# A nanobody against chorismate mutase

The target is a bacterial chorismate mutase: MKVIRGAITTENTREDIFKDTVILIEEIMRRNGLKKENLISIFFSATKDLTAAYPAEAVRKEMEFDDVPMMCFQEMEVNGSLPKCIRVAIFTNIDEKQEVKHVYLKEAKNLRPDLA

The starting binder is a nanobody: EVQLQESGGGLVQAGGSLRLSCAASGSDLHVIRMGWYRQAPGKQREVVAVIYSWEDPYYVDSVKGRFTISRDNAKNTVYLQMNSLKPEDTAVYYCNVVAFSGGRTEEWGKGTLVTVSS

Predicted starting complex, target first:
Amino acid sequence: MKVIRGAITTENTREDIFKDTVILIEEIMRRNGLKKENLISIFFSATKDLTAAYPAEAVRKEMEFDDVPMMCFQEMEVNGSLPKCIRVAIFTNIDEKQEVKHVYLKEAKNLRPDLA
Amino acid sequence: EVQLQESGGGLVQAGGSLRLSCAASGSDLHVIRMGWYRQAPGKQREVVAVIYSWEDPYYVDSVKGRFTISRDNAKNTVYLQMNSLKPEDTAVYYCNVVAFSGGRTEEWGKGTLVTVSS
């Protein structure tokens, strides 16, 4: 089992949250060669300034991930942290020996400049 | 607004091949799903093939092994390679695209006629 992480920044509208969440998940899946059956569960966090939609709803509705358990959390409020940020951890059934590629997009690249 | 450009239809003899193509364009476009549907005279529109970036393509049973769907994400273009065509494949073929472009939208092409003669 391997856990893959990612993040993306967005704007506080339902449309932007949906679009940017789908972009993040698609890119994680593409870079890691994932298919839907590889996904055990998906956990999101969103910063306090993102209130217009649930990232999990975007994935469930737009990617039809009906059988993948998902949960959304509010991210810790930390001074100086990156605003308007959706973070994700994807639990997968891929081989332990497989190298994983964590994905940080838009302004979230600043969280892991070593992974760019 | 998303615009679709379809091409590749026509008249072909049974056993022949055709390749359909559909390019999606639009402002700030991100394509989620692309597919091909068809409608024969007197029948309801039916799915032929659908492709996402994260799953194996879906095909209706009647075309499995003969048709291949593929997509070029850089060009936002979907293709349907149709081999071993049969007269019962005669229909108007419609491109279908689900995408974000300012908001979520689902678009249909105007259709391209495929006629397979015996």

Residues are numbered sequentially along each chain, not by an antibody scheme. The site is a largely helical patch where target Phe18, Val22, Ile23, Met29, Met63 and Phe65 lie among glutamates and lysines. At the start, the binder's CDR1 meets target Lys19, Ile23 and Glu26, its CDR2 rests near Met63 and Phe65, and its CDR3 lies against Phe18, Val22 and Glu62.

All structures and binding changes here are a model's predictions, not observations. Each mutant is made from the reference, the best design so far, and compared with it. Mutations are always in the binder.

## Around the target's helical face

Should we worry that Ile32→Tyr, Ser53→Asn and Phe100→Trp together might wreck binding? Yes, binding is predicted to worsen greatly. In the reference, Phe100 of CDR3 rests on target Phe18, Lys19, Val22 and Glu62, while Ile32 of CDR1 and Ser53 of CDR2 only graze the target. The mutant has no reliable pose. Enlarging all three may crowd the interface, but none can be blamed individually.

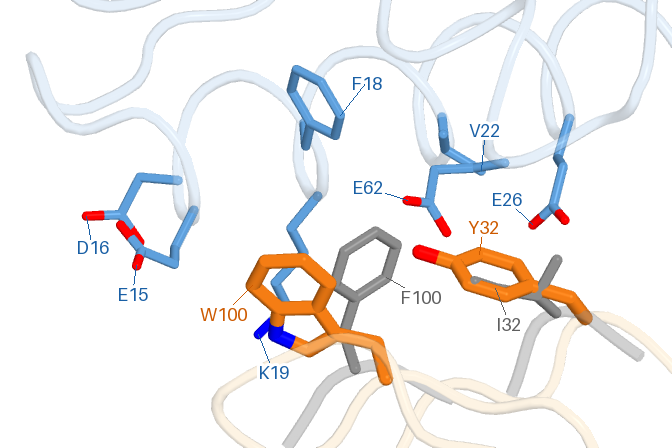
Phe100→Trp and Ile32→Tyr near target Phe18, Val22 and Glu62, with old side chains gray, new ones orange and target residues blue. The close-ups each come from a single predicted structure, whose polar contacts are dashed; the discussion ignores those that don't recur across predictions.

Is binding worse or better with Gly102→Tyr? It is predicted to be better, and this mutant becomes the reference. The CDR3 glycine brushes target Glu15, whereas tyrosine makes no lasting contact. Contacts do not explain the gain, though replacing glycine may stiffen the loop.

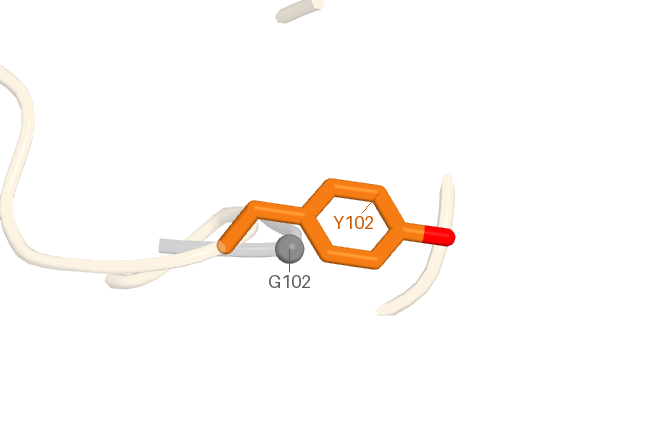
Gly102→Tyr, with the old binder overlaid on the new pose and no target residue near enough to draw.

Do His30→Tyr, Tyr52→Arg, Ser53→Val and Phe100→Trp leave the target bound more firmly? No, less firmly, the model predicts. Tyr30 keeps the hydrogen bond to target Glu26 and adds contact with Ile23. However, Arg52 loses tyrosine's hydrogen bonds to target Lys36 and Glu64, Val53 trades serine's bond to Glu26 for packing and a backbone bond to Lys35, and Trp100 misses Phe18. Binder Arg33 also loses a salt bridge to target Glu64. The losses may outweigh the gains, and the reference stays.

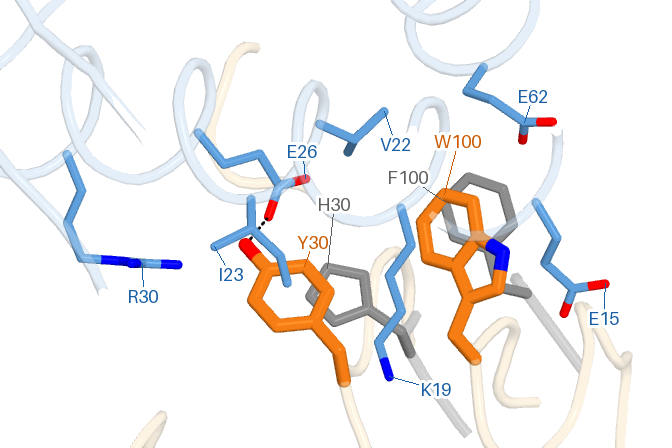
Phe100→Trp and His30→Tyr beside target Lys19, Val22, Ile23, Glu26 and Glu62.

Is binding lower or higher after Ile32→Leu? The prediction is lower, so isoleucine stays. Both isomers only skim target Val22, Glu26 and Glu62, and these contacts do not account for the difference.

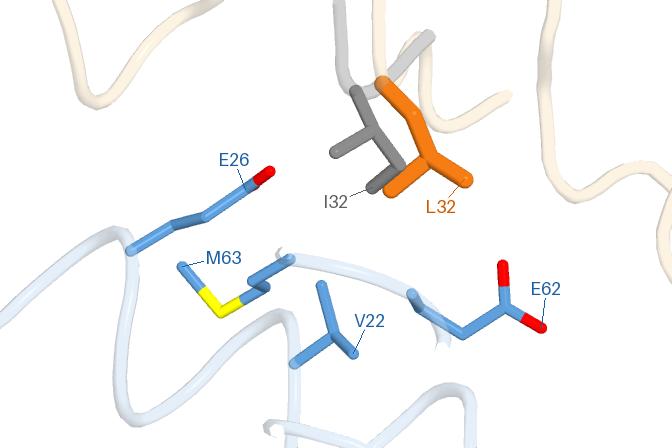
Ile32→Leu near target Val22, Glu26, Glu62 and Met63.

## The Glu64 loop and the Phe18 patch

What does Glu55→Lys do to the interaction? It is predicted to tighten it, and the mutant becomes the reference. The CDR2 glutamate has no steady partner, but lysine forms a salt bridge with target Glu64. Neighbouring Trp54 gains contact with Glu64 and a backbone hydrogen bond to target Lys36. Reversing the charge probably lets CDR2 settle against this acidic spot.

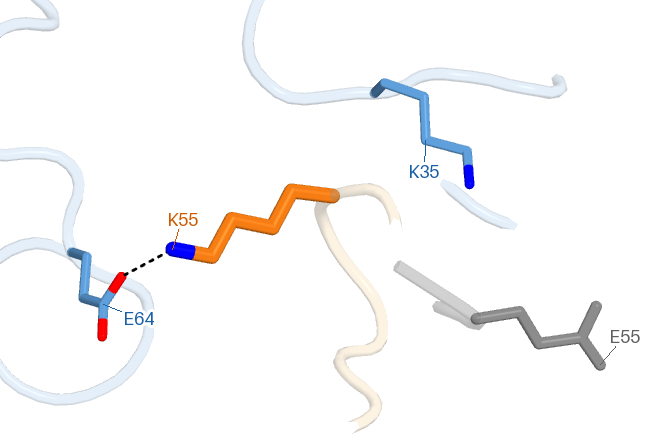
Glu55→Lys near target Lys35 and Glu64, with the old binder overlaid on the new pose.

Is the Phe100→Trp mutant better than, worse than or the same as the reference? Its predicted binding is worse, so it is set aside. The larger ring reaches target Glu15, as does the backbone of binder Gly103. But it leaves target Val22, and binder Trp54 loses contact with Glu64. In this version of CDR3, tryptophan seems to gain reach at the expense of hydrophobic fit.

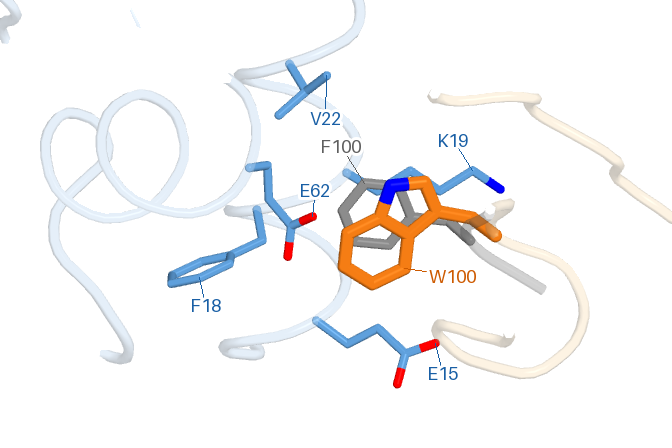
Phe100→Trp among target Glu15, Phe18, Lys19, Val22 and Glu62.

Is there reason to fear Arg33→Glu? Yes, the model predicts a large loss, and arginine stays. This CDR1 arginine only grazes target Glu64, and glutamate finds no steady partner. Meanwhile, binder Trp54 loses its hydrogen bonds to the backbones of target Lys36 and Met63. A negative charge near Glu64 plausibly repels it and unsettles the nearby contacts.

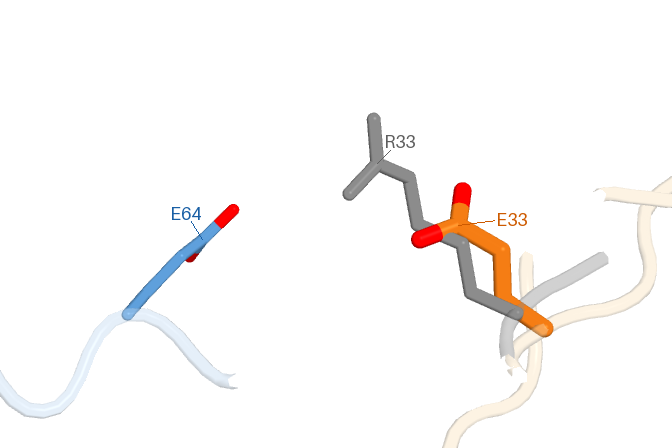
Arg33→Glu near target Glu64.

Do His30→Tyr, Phe100→Trp, Tyr102→Gly and Gly103→Lys make binding worse or better? Better, by prediction, and all four carry forward. Tyr30 keeps histidine's contact with target Ile23 and its hydrogen bond to Glu26, and also lies against Glu26. Trp100 retains all of phenylalanine's partners while hydrogen-bonding to target Glu15, which Gly102 and Lys103 merely brush. Binder Arg104 gains a backbone bond to Glu15 and Ile32 settles on target Val22, although binder Asp28 loses its backbone bond to Lys19. Since tryptophan alone was unfavorable, its fit probably depends on the accompanying mutations.

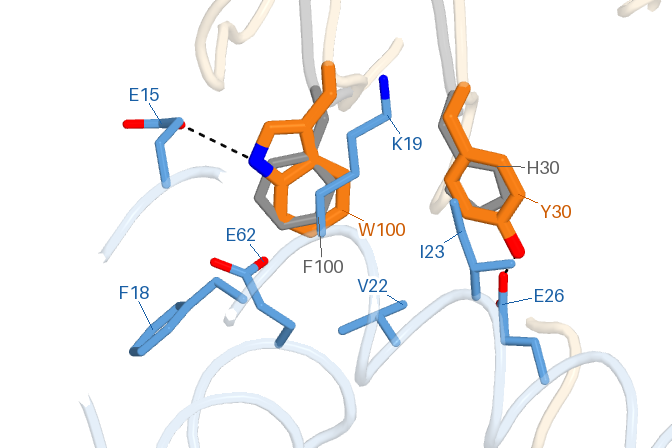
Phe100→Trp and His30→Tyr along target Glu15, Phe18, Val22, Ile23 and Glu26.

## Across the Met63 and Val22 surfaces

Is the target held more firmly with Asp28→Glu, Arg33→His, Ser53→Gly and Trp54→Phe? No, it is predicted to be held far less firmly, and the reference stays. Glu28 loses the salt bridge to target Lys19, and Gly53 has no hydroxyl to offer Glu26. Phe54 still meets target Met63 and Phe65, but loses Met29 and both of tryptophan's hydrogen bonds to the target backbone. Position 33 has no steady contact either way. Several anchors weaken at once, so their shares are unknown.

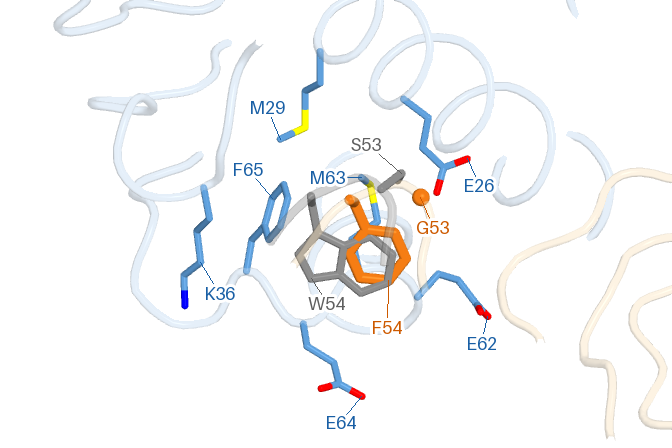
Trp54→Phe and Ser53→Gly beside target Glu26, Met29, Lys36, Met63 and Phe65.

Is binding lower or higher after Tyr30→His, Ile32→Leu, Trp100→Leu and Ser101→Ala? The model puts it much lower, so none is kept. His30 preserves the hydrogen bond to target Glu26, Leu32 loses Val22, and position 101 stays clear of the target. The biggest change is at 100, where leucine keeps only Lys19 from the broad patch that tryptophan covers. That lost surface is a likely cause.

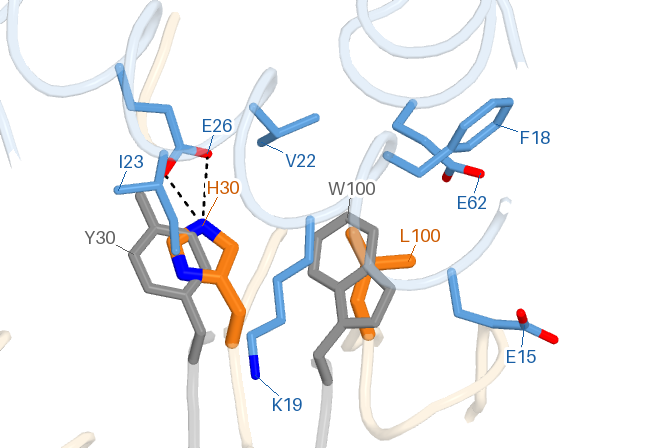
Trp100→Leu and Tyr30→His near target Phe18, Lys19, Val22, Ile23 and Glu26.

What does Trp100→Leu do on its own? It is predicted to loosen the interaction greatly, so tryptophan stays. Tryptophan spans target Glu15, Phe18, Lys19, Val22 and Glu62, whereas the leucine mutant yields no dependable pose. This mutation is therefore sufficient for a large loss, probably because the patch needs a broad ring and hydrophobicity alone is not enough.

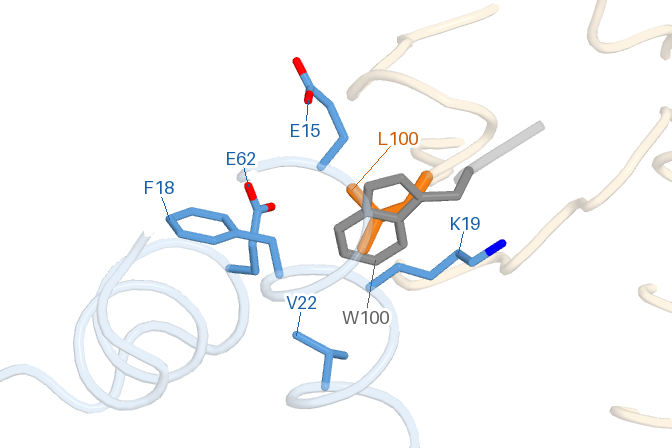
Trp100→Leu among target Glu15, Phe18, Lys19, Val22 and Glu62.

## Beside Glu62 and Glu64

Does Tyr52→Arg give a better, worse or equal binder? Predicted binding is about the same, and the reference stays. Tyrosine only skims target Glu64, while arginine forms a salt bridge with it. Binder Ser53 gains a backbone bond to target Lys35, but Tyr30 loses its packing against Glu26. These changes may cancel, and with binder Lys55 already present, another partner for Glu64 may add little.

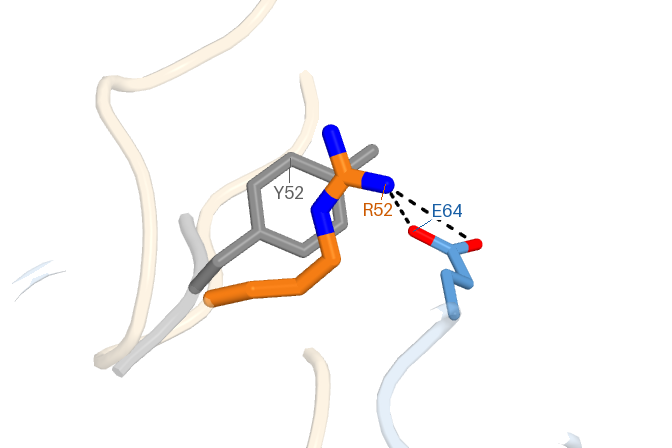
Tyr52→Arg near target Glu64.

Should we worry about Ile32→Gln? No, it seems to leave predicted binding alone, and isoleucine is kept. Isoleucine rests on target Val22 and Glu62. Glutamine keeps Val22 and hydrogen-bonds to the backbone of Glu62, which may offset the cost of bringing a polar group into the interface.

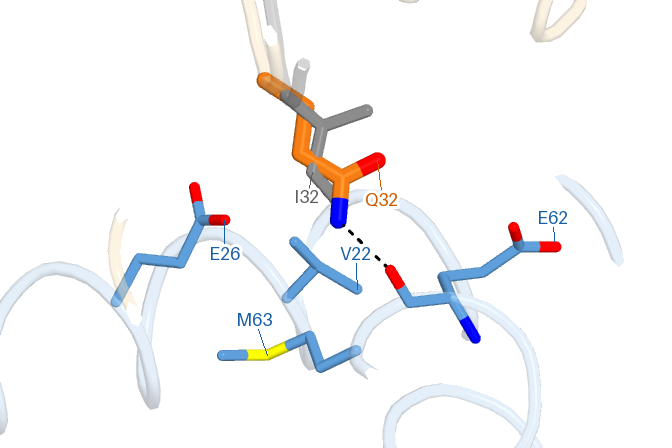
Ile32→Gln near target Val22, Glu26, Glu62 and Met63.

Is binding worse or better with Asp28→Asn, Ser53→Ala and Trp54→Leu? It is predicted to be far worse, and the reference stands. Neutral Asn28 loses target Lys19, and Ala53 cannot make serine's hydrogen bond to Glu26. Leu54 keeps target Met29 and the backbone bond to Lys36, but leaves Met63 and Phe65. Binder Arg33 and Tyr52 take up target Glu64 as Lys55 releases it, apparently without making up for these combined losses.

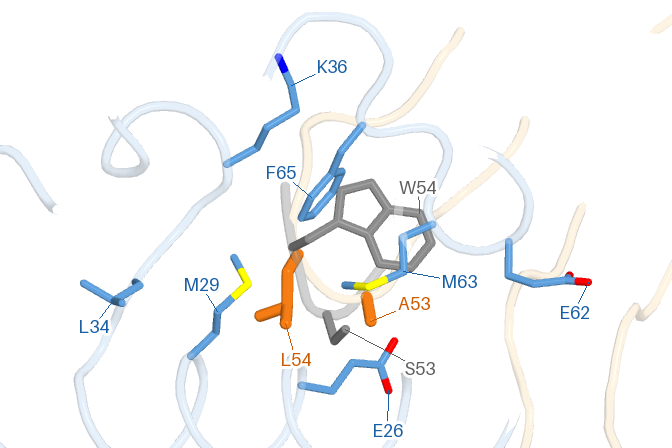
Trp54→Leu and Ser53→Ala beside target Glu26, Met29, Met63 and Phe65.

Do Ile32→Leu, Arg33→Leu and Tyr58→Glu give a firmer hold on the target? Yes, the model predicts so, and this mutant becomes the reference. Leu32 keeps target Glu62 but loses Val22, while positions 33 and 58 make no steady contact before or after. Contacts do not explain the gain, and Ile32→Leu alone was unfavorable earlier. Arginine proves dispensable here, which suggests that the trouble with Glu33 was its negative charge.

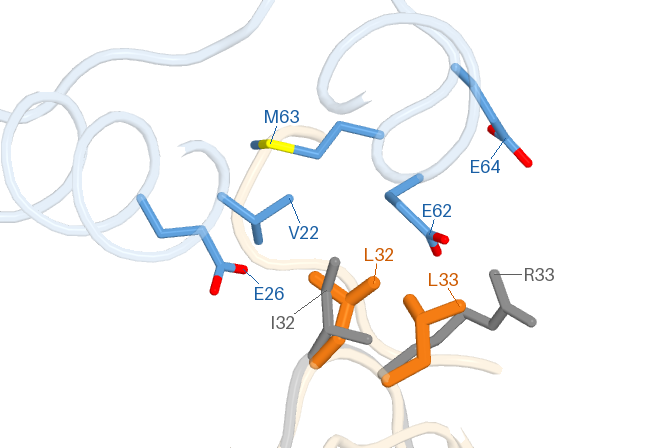
Ile32→Leu and Arg33→Leu near target Val22, Glu62 and Glu64.

## Around Glu26

Is binding lower or higher after Tyr30→Val, Tyr52→Asn and Ser53→Thr? The prediction is far lower, and the reference stays. Tyr30 and Ser53 both hydrogen-bond to target Glu26, but neither Val30 nor Thr53 holds any steady contact. The binder adopts a different pose, with Asn52 bonding to target Glu27. The bonds to Glu26 may help keep the binder in register.

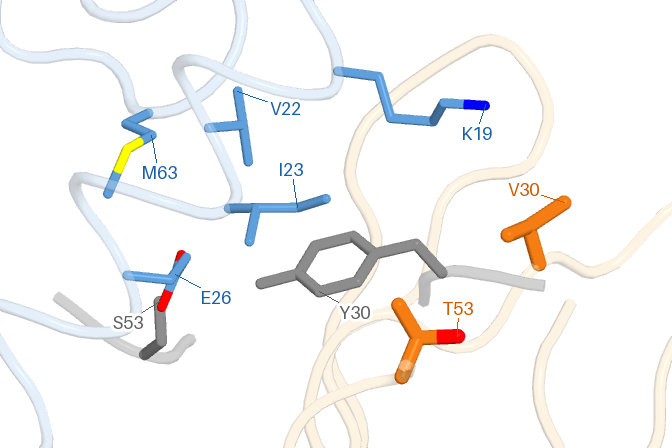
Tyr30→Val and Ser53→Thr near target Val22, Ile23 and Glu26.

What do Tyr30→His, Leu32→Ile, Lys55→Ile and Trp100→Phe do to the interaction? They are predicted to loosen it greatly, and none is kept. No trustworthy pose emerges. Three mutations restore starting residues, while Ile55 cannot form lysine's salt bridge to target Glu64. That loss may matter, or the starting residues may suit the altered loops poorly.

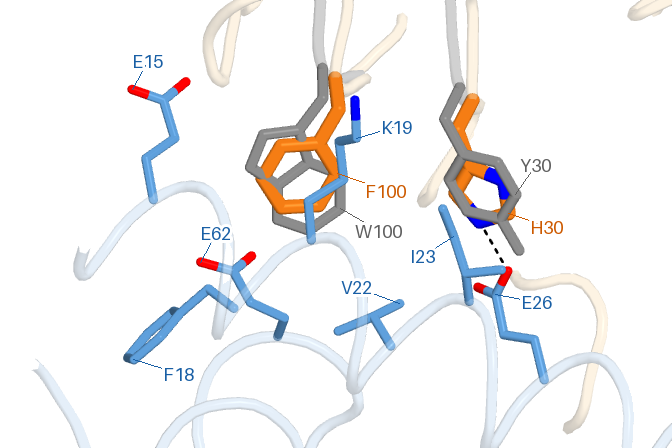
Trp100→Phe and Tyr30→His along target Phe18, Lys19, Val22, Ile23 and Glu26.

Is a mutant with Leu32→Tyr, Tyr52→Thr, Ser53→Asn and Lys103→Ala better, worse or the same? Its predicted binding is far worse, so the reference stands. Tyr32 moves from target Glu62 onto Val22, Glu26 and Met63, and Asn53 hydrogen-bonds to Glu26. Thr52 and Ala103 only graze the target. Binder Tyr30 loses its packing on Glu26, and Trp54 lets go of target Lys36. The bulkier residues at 32 and 53 may displace these anchors.

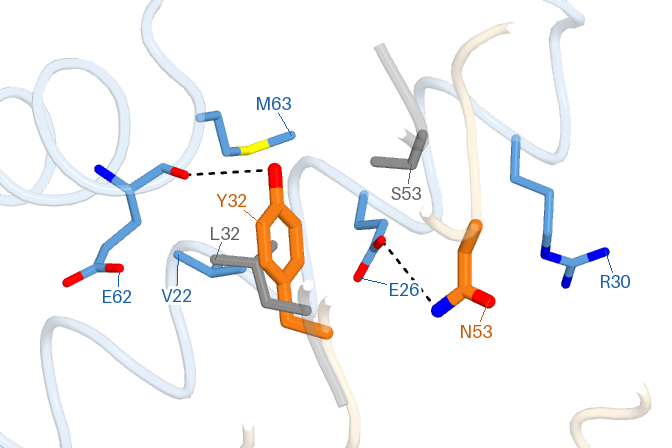
Leu32→Tyr and Ser53→Asn near target Val22, Glu26, Glu62 and Met63.

## The whole interface

The best design is the reference that arose with Ile32→Leu, Arg33→Leu and Tyr58→Glu: EVQLQESGGGLVQAGGSLRLSCAASGSDLYVLLMGWYRQAPGKQREVVAVIYSWKDPEYVDSVKGRFTISRDNAKNTVYLQMNSLKPEDTAVYYCNVVAWSGKRTEEWGKGTLVTVSS

It also carries His30→Tyr, Glu55→Lys, Phe100→Trp and Gly103→Lys. It is predicted to bind far better than the start, with a confidently modelled interface.

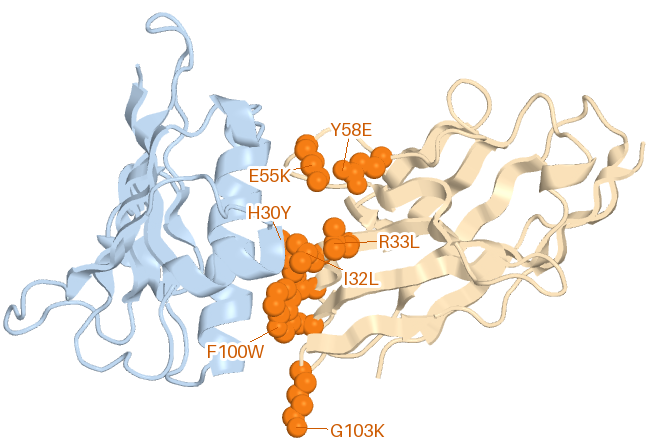
The final complex, with the target pale blue, the binder pale orange and side chains that differ from the start as orange spheres.

The predictions favor two aromatic anchors. Binder position 100 needs a broad ring over target Phe18, Lys19, Val22 and Glu62, with the choice of phenylalanine or tryptophan depending on the other residues present. Binder Trp54 covers target Met29, Met63 and Phe65 and bonds to the target backbone, although it was only ever replaced alongside other mutations.

Between these anchors, the favored design offers target Glu26 hydrogen bonds from Tyr30 and Ser53. Around them it pairs opposite charges: binder Asp28 with target Lys19, Lys55 with Glu64, and Arg104 with Glu62. Of these pairs, only the one involving Lys55 is supported by a single mutation. Position 52 accepts tyrosine or arginine, and position 32 accepts medium-sized side chains, depending on context.

The predictions argue against leucine at 100 and glutamate at 33 or 55, near target Glu64. Less certainly, since the evidence comes from combined mutations, they also disfavor shrinking Trp54, giving up the hydrogen bonds to Glu26, and pairing Tyr32 with Asn53.